# Design review: a minibinder against an MmcQ/YjbR family protein

A tryptophan on one of the target's strands stands out at this site, where side chains from the binder's first and fourth helices gather around it. The target is an MmcQ/YjbR family DNA-binding protein from Actinomycetota, and the binder is a 94-residue minibinder. All structures and binding effects described here are computed, and none has been measured.

Target sequence: MGPIEKAIRGSCSDGMRLSTPTGRGEFSIARVDSKGIVLLLGAKEAWTPLPWSCIEGVGAFLAPREWVPIGSKYETTADARTLDGYLKGYMKRATAGWVAAVLERAGVIEIDRSRPARVRLR

Starting binder: HKNLSVKELREQIYEVLADLVQPDLSPEEKKRKLEELRRLVLELVKQHGKNPKFGKDLRKMGEKIKVFKYDSPKFDDVINEIIELMNEVFRKSR

A model of the two together, with the target as the first chain:
Amino acid sequence: MGPIEKAIRGSCSDGMRLSTPTGRGEFSIARVDSKGIVLLLGAKEAWTPLPWSCIEGVGAFLAPREWVPIGSKYETTADARTLDGYLKGYMKRATAGWVAAVLERAGVIEIDRSRPARVRLR
Amino acid sequence: HKNLSVKELREQIYEVLADLVQPDLSPEEKKRKLEELRRLVLELVKQHGKNPKFGKDLRKMGEKIKVFKYDSPKFDDVINEIIELMNEVFRKSR
Repeated sequence: MGPIEKAIRGSCSDGMRLSTPTGRGEFSIARVDSKGIVLLLGAKEAWTPLPWSCIEGVGAFLAPREWVPIGSKYETTADARTLDGYLKGYMKRATAGWVAAVLERAGVIEIDRSRPARVRLR
Repeated sequence: HKNLSVKELREQIYEVLADLVQPDLSPEEKKRKLEELRRLVLELVKQHGKNPKFGKDLRKMGEKIKVFKYDSPKFDDVINEIIELMNEVFRKSR
């Protein structure tokens, strides 16, 4: 079990609701188990599976960096310098804001809520 | 023989999709899970492919999944496309 998986499974549970980093919306965790996490995103509750390899890879992505922008939900091209760009290697839609909220809840990252919002490993 | 509801098909399709996004599937596991996904999607097409809200998108995916190969170099991209389509189909089926 990777360290981020351990932190998430120790602080998050099925059915938990979280706010986005901007505070303008909520989403929920549908399931947390040995396969990964499943999020229900946005008003449409889009079923979004994230395997632990994806989530643990956020740690590896952030580790050599200091502050990393979350990235724009409106950008259609992956920007490799952002969390959004990393996560688009797993999912074609923007997920970075919701993933950042989960990681913050688990104590894995800090979020600087400046404009643009940025994250780093704790 | 029993027709599965849209809800039951949704649950089974999502469970197979959660397995197919795992990084360490053997080629045999990929093939087997893809065959199960194909069966479920084609059953959804059979039961609901004429639905005016989502039937056209569903039939289009049905044609794609018939020819999709477990060893495709675009496997992960296609699985993610299927997830997004299933999200739209199941949202519209409510």

That tryptophan is target W47, and in the starting design it meets binder Y14, L17, A18, I83 and N87. Target P49 and P51 extend the nonpolar surface, while target R31, K35, K44, K92 and R93 supply positive charge. Each variant makes its swaps on the baseline, meaning the best binder so far, and is compared with it.

## I83S

With I83S in place, predicted binding falls sharply. Binder I83, on helix 4, rests against target W47 and P49. Serine is smaller and polar, and the variant cannot be placed reliably on the target. A likely reason is that the two rings lose a well-fitting nonpolar partner.

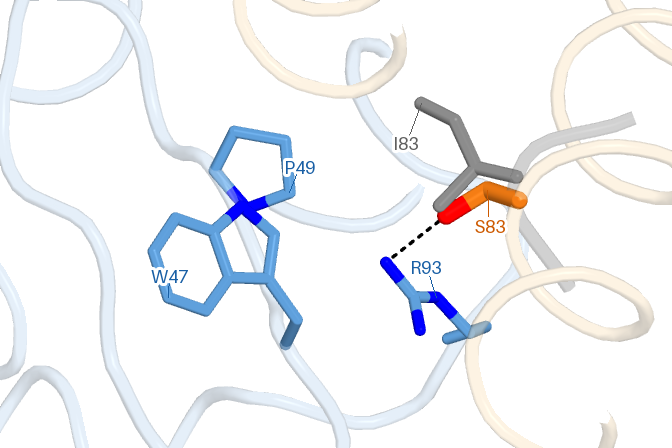
The I83S swap beside target W47, P49 and R93, with the old side chain in gray, the new one in orange and target residues in blue. Each close-up shows one of several predicted models, with close polar atoms joined by dashes; the text goes by what most predictions agree on, which may be fewer bonds.

## Q22A

The computed binding outlook for Q22A is strongly negative. From the loop after helix 1, binder Q22 lies against target K35 and hydrogen-bonds to its backbone. With alanine, no dependable bound arrangement emerges, perhaps because a methyl group is too short to keep the loop in touch with that lysine.

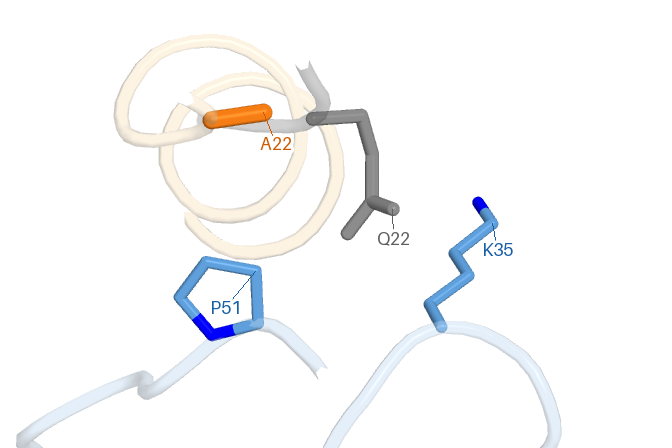
The Q22A swap with target K35 and P51.

## E84A

Carrying E84A, the binder is predicted to bind far less well than the baseline. Binder E84, on helix 4, both lies along target R93 and forms a salt bridge with it. Alanine offers neither the bulk nor the charge, and the modelled complex becomes uncertain. This swap alone cannot tell which loss matters.

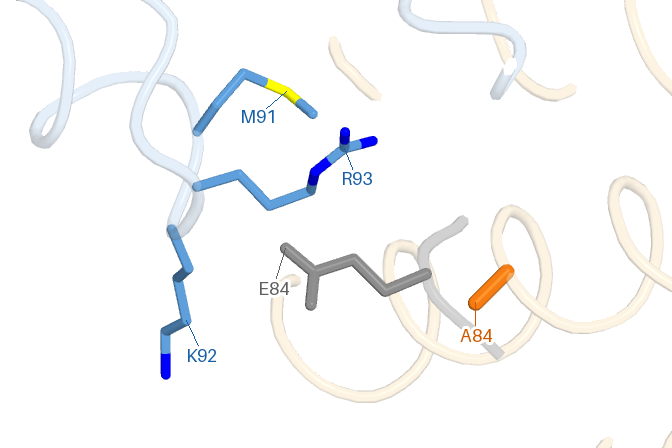
The E84A swap with target M91, K92 and R93.

## L17R and R91N

For predicted binding, L17R with R91N is highly detrimental. In the baseline, binder L17 touches target W47, and binder R91 sits against the like-charged target K44. The variant has no trustworthy placement. Putting a charged arginine into the nonpolar contact with W47 is a plausible cause, but the effects of the swaps cannot be separated.

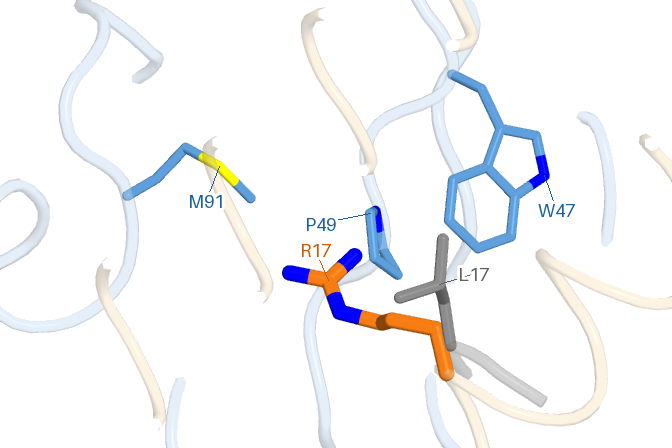
The L17R swap near target W47, P49 and M91, with the variant overlaid on the baseline's pose.

## D77L

With D77L introduced, expected affinity holds about steady. Binder D77, on helix 4, forms a salt bridge with target K92, whereas leucine finds no lasting partner. Binder Q22 also stops resting against target K35, and binder R94 loses its hydrogen bond to the target K44 backbone. The bridge appears dispensable, but nothing is gained, so the starting design remains the baseline.

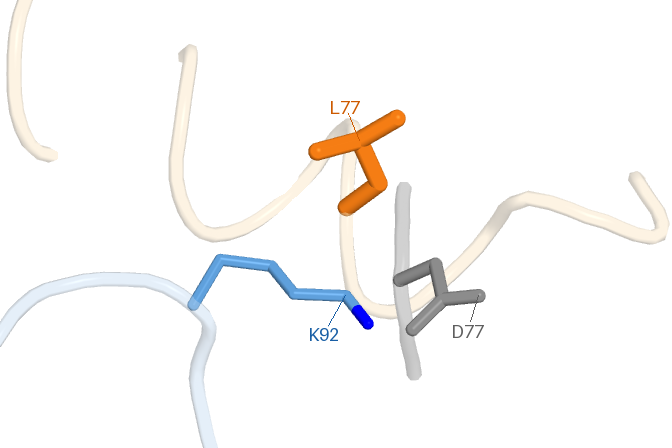
The D77L swap with target K92.

## E84Y

Predicted binding falls with E84Y in place. A bulky, neutral ring replaces the glutamate that pairs with target R93, and the binder's position on the target is left in doubt. Tyrosine may fit poorly beside that arginine, though there are no reliable new contacts to confirm it.

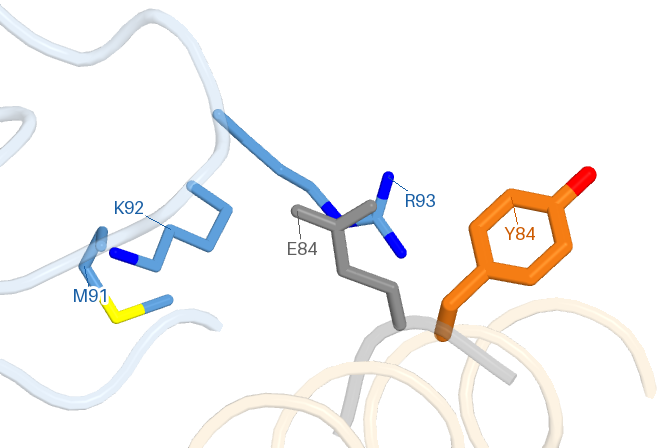
The E84Y swap with target M91, K92 and R93.

## A18W

For A18W, the modelled binding outlook is strongly positive. Binder A18, on helix 1, reaches only target W47. Tryptophan keeps that contact, spreads across target R31, K35, G36, I37, V38, P49 and L50, and hydrogen-bonds to target D33. The indole seems to fill a hollow that alanine leaves empty, with its ring NH available to a polar partner.

Some contacts go: the salt bridge from binder E15 to target K35, the hydrogen bond from binder Q22 to that lysine's backbone, and the touch of binder P23 on target S53. The gain evidently outweighs them, and A18W enters the baseline.

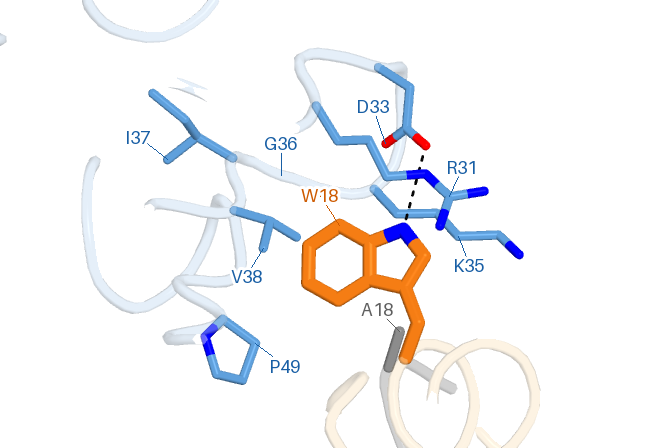
The A18W swap among target R31, D33, K35, G36, I37, V38 and P49.

## Y14F and N80Q

Carrying Y14F and N80Q, the binder improves on the baseline in predicted binding. Binder position 14 sheds its hydroxyl and keeps a ring against target W47. Binder N80 by now only grazes target Y90 and M91, and the longer glutamine just brushes M91. These small changes do not explain the gain, and neither swap can be credited alone. Both are carried forward.

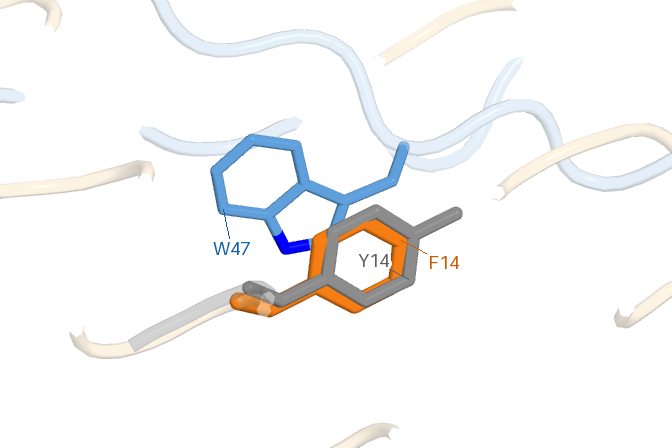
The Y14F swap with target W47.

## R91E

R91E is predicted to be beneficial for binding. Binder R91, on helix 4, holds a positive charge close to target K44. Glutamate stays against the lysine, and contacts appear between binder V21 and target P51 and between binder Q80 and target M91. No salt bridge to K44 is seen, so relief of repulsion is the likelier explanation. R91E joins the baseline.

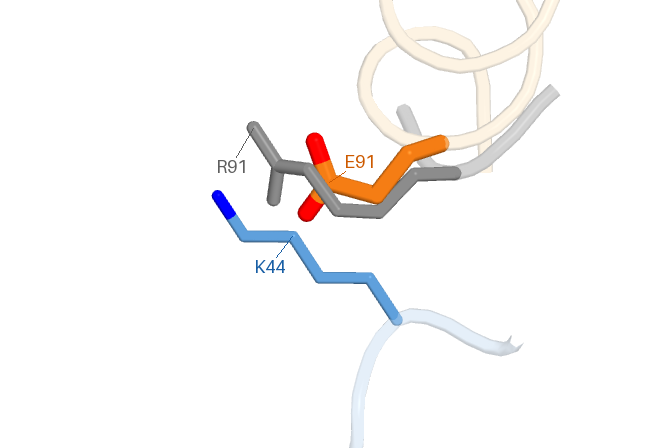
The R91E swap with target K44.

## F14D and E84R

With F14D and E84R introduced, computed affinity drops steeply. Binder D14 still touches target W47, but presents a carboxylate where there was an aromatic ring. Binder R84 makes no stable contact, giving up both the packing and the salt bridge with target R93. A charge against the indole could be costly, as could an arginine facing an arginine, and either may account for the loss.

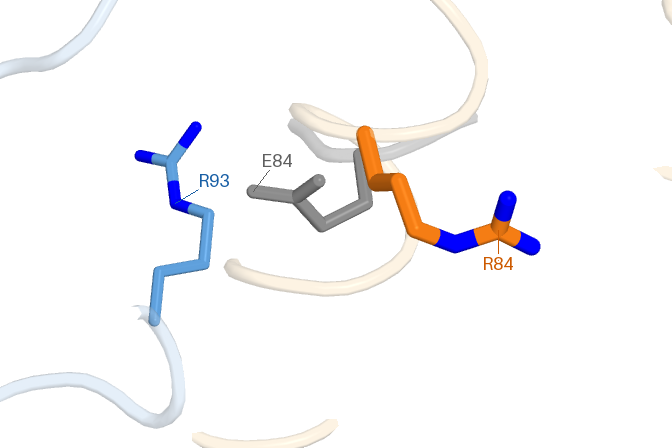
The E84R swap with target R93.

## E91W

With E91W in place, predicted binding stays roughly level. Tryptophan leans on target K44 as glutamate does. Binder E88 gains a salt bridge to K44, while binder Q80 loses its contact with target M91 and binder E84 its bridge to target R93. That a neutral residue does about as well suggests position 91 mainly needs to avoid positive charge. The baseline keeps E91.

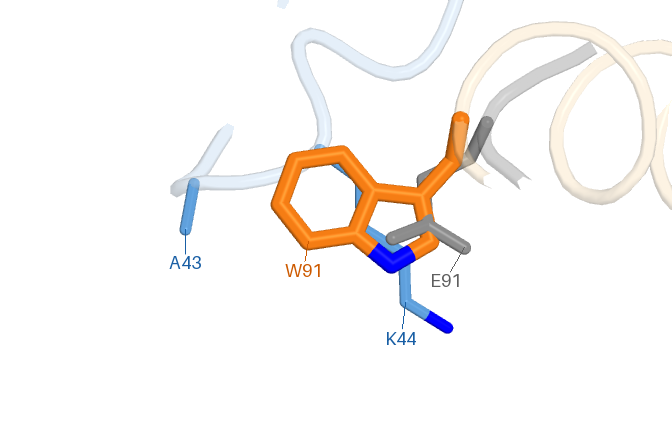
The E91W swap with target A43 and K44.

## I83R

The predicted binding outlook for I83R is strongly negative. Arginine retains the isoleucine's contacts with target W47 and P49 and also reaches target M91. Binder Q80 gains a hydrogen bond to the target K92 backbone, while binder W18 loses touch with target I37. The added contacts probably cannot repay the cost of a charge on a nonpolar patch. Together with I83S, this points to a need for a hydrophobic side chain here.

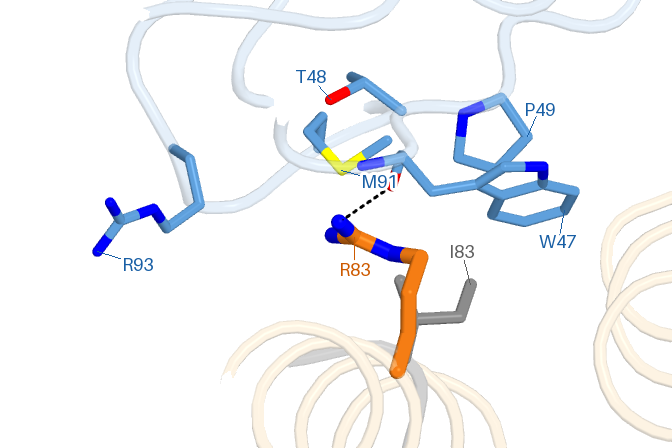
The I83R swap with target W47, T48, P49, M91 and R93.

## L17Q and N87P

Carrying L17Q and N87P, the binder is severely impaired in modelled binding. In the baseline, binder L17 meets target W47, while binder N87 lies against target A46 and W47 and hydrogen-bonds to the W47 backbone. The variant yields no convincing complex. Glutamine makes a nonpolar contact polar, and proline has no side-chain hydrogen-bonding group and may bend helix 4, so both could contribute.

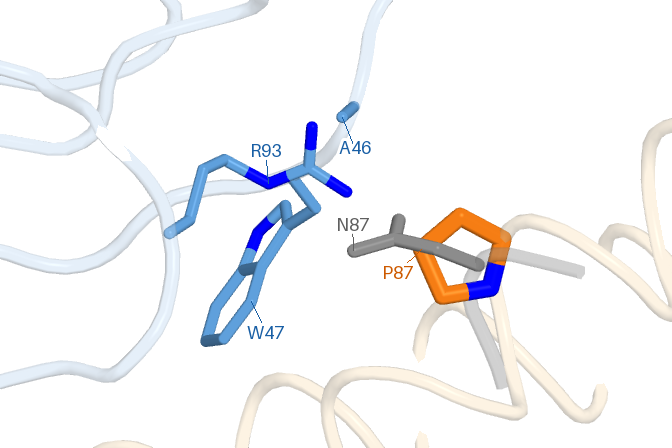
The N87P swap near target A46, W47 and R93, with the variant overlaid on the baseline's pose.

## Q22D

For computed binding, Q22D is very detrimental. Binder Q22 rests against target K35, which the shorter aspartate scarcely reaches. An acid near a lysine might seem attractive, but no salt bridge appears. As with Q22A, the result suggests that reach matters at this loop position.

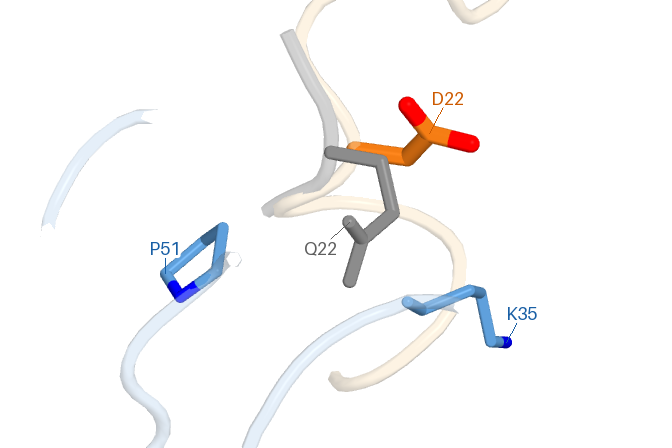
The Q22D swap with target K35 and P51.

## N87F

With N87F introduced, expected affinity falls a long way. The amide of binder N87 fits against target A46 and W47 and bonds to the strand's backbone. Phenylalanine cannot make that bond and needs more room, and either problem could explain why the variant has no well-defined bound position. Being next to a tryptophan does not by itself make a position suitable for an aromatic ring.

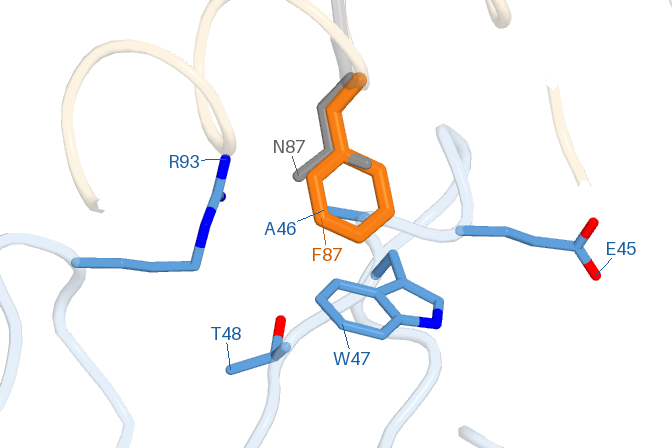
The N87F swap with target E45, A46, W47, T48 and R93.

## E15M and V21A

For E15M with V21A, the computed binding outlook is strongly negative. Binder E15 forms a salt bridge with target R31, and binder V21 covers target P49 and P51. Methionine removes the charge, alanine trims the nonpolar cover, and how the variant would dock is unclear. The loss cannot be assigned to one swap.

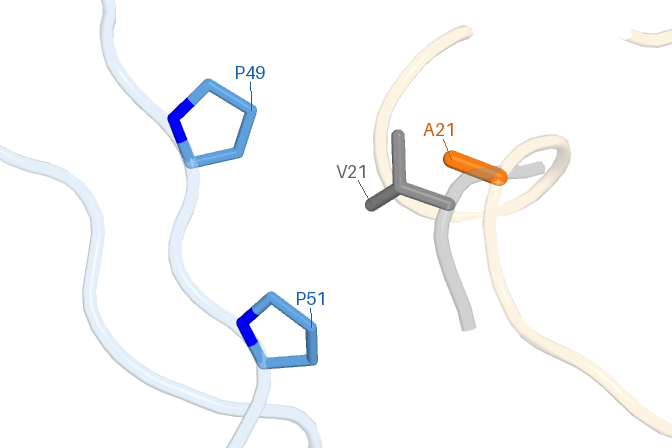
The V21A swap with target P49 and P51.

## W18Y and P23F

Carrying W18Y and P23F, the binder is predicted to be much weaker than the baseline. Binder W18 makes broad contact with the target's strands and bonds to target D33, whereas binder P23 only skims target P51 and S53. No reliable complex is found for the variant. Tyrosine may fill the hollow less completely, and losing proline may loosen the loop, but neither effect is isolated.

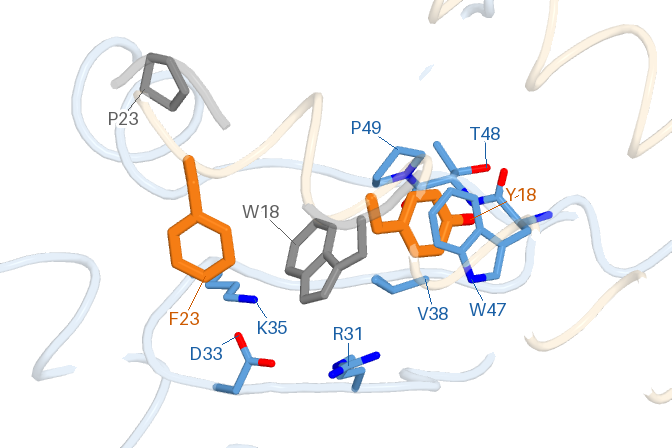
The W18Y and P23F swaps with target R31, D33, K35, V38, W47, T48 and P49, the variant overlaid on the baseline's pose.

## E84V

For predicted binding, E84V is about neutral. Valine stays against target R93 without a salt bridge. Binder Q80 now touches target Y90 and hydrogen-bonds to its backbone, binder R94 bonds to the target K44 backbone, and binder W18 loses its bond to target D33. Packing against R93 may therefore matter more than charge pairing, although the new contacts could be compensating, and alanine and tyrosine were tested on an earlier baseline. E84 is retained.

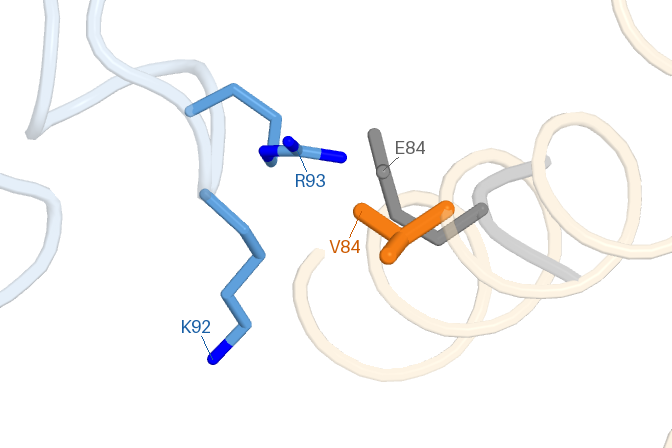
The E84V swap with target K92 and R93.

## The resulting design: Y14F, A18W, N80Q and R91E

The best design overall carries Y14F, A18W, N80Q and R91E. It is predicted to bind far better than the starting binder, and its interface is modelled with confidence.

Final binder: HKNLSVKELREQIFEVLWDLVQPDLSPEEKKRKLEELRRLVLELVKQHGKNPKFGKDLRKMGEKIKVFKYDSPKFDDVIQEIIELMNEVFEKSR

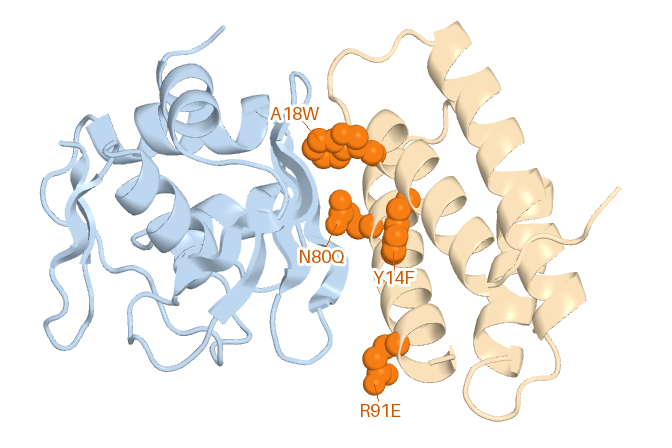
The whole final complex, with the target in pale blue, the binder in pale orange and the side chains that differ from the start as orange spheres.

## What this target wants from a binder

Above all, the predictions favor tryptophan at binder position 18, where it spans the surface formed by target R31, V38, W47, P49 and their neighbors. Around it they favor nonpolar cover for target W47, P49 and P51, supplied by binder F14, L17, V21 and I83. The evidence is direct for I83, while the other three were changed only in paired swaps.

Among the binder's polar positions, the predictions favor asparagine at 87, compact and able to bond to the target W47 backbone, and glutamine at 22, long enough to lie against target K35. Position 91, beside target K44, does better with glutamate than arginine, and tryptophan serves about as well as glutamate. Position 84 accepts glutamate or valine against target R93. Binder E15 and D19 pair with target R31 and K35, though neither was tested alone, and the bridge from binder D77 appears optional.

The predictions argue against serine or arginine at binder position 83, shorter side chains at 22, phenylalanine at 87, and alanine or tyrosine at 84. Less directly, they discourage charged or polar residues at 14 and 17, proline at 87 and arginine at 84. Overall they favor a close, largely nonpolar fit around target W47, with a rim that keeps positive charge away from the target's lysines and arginines.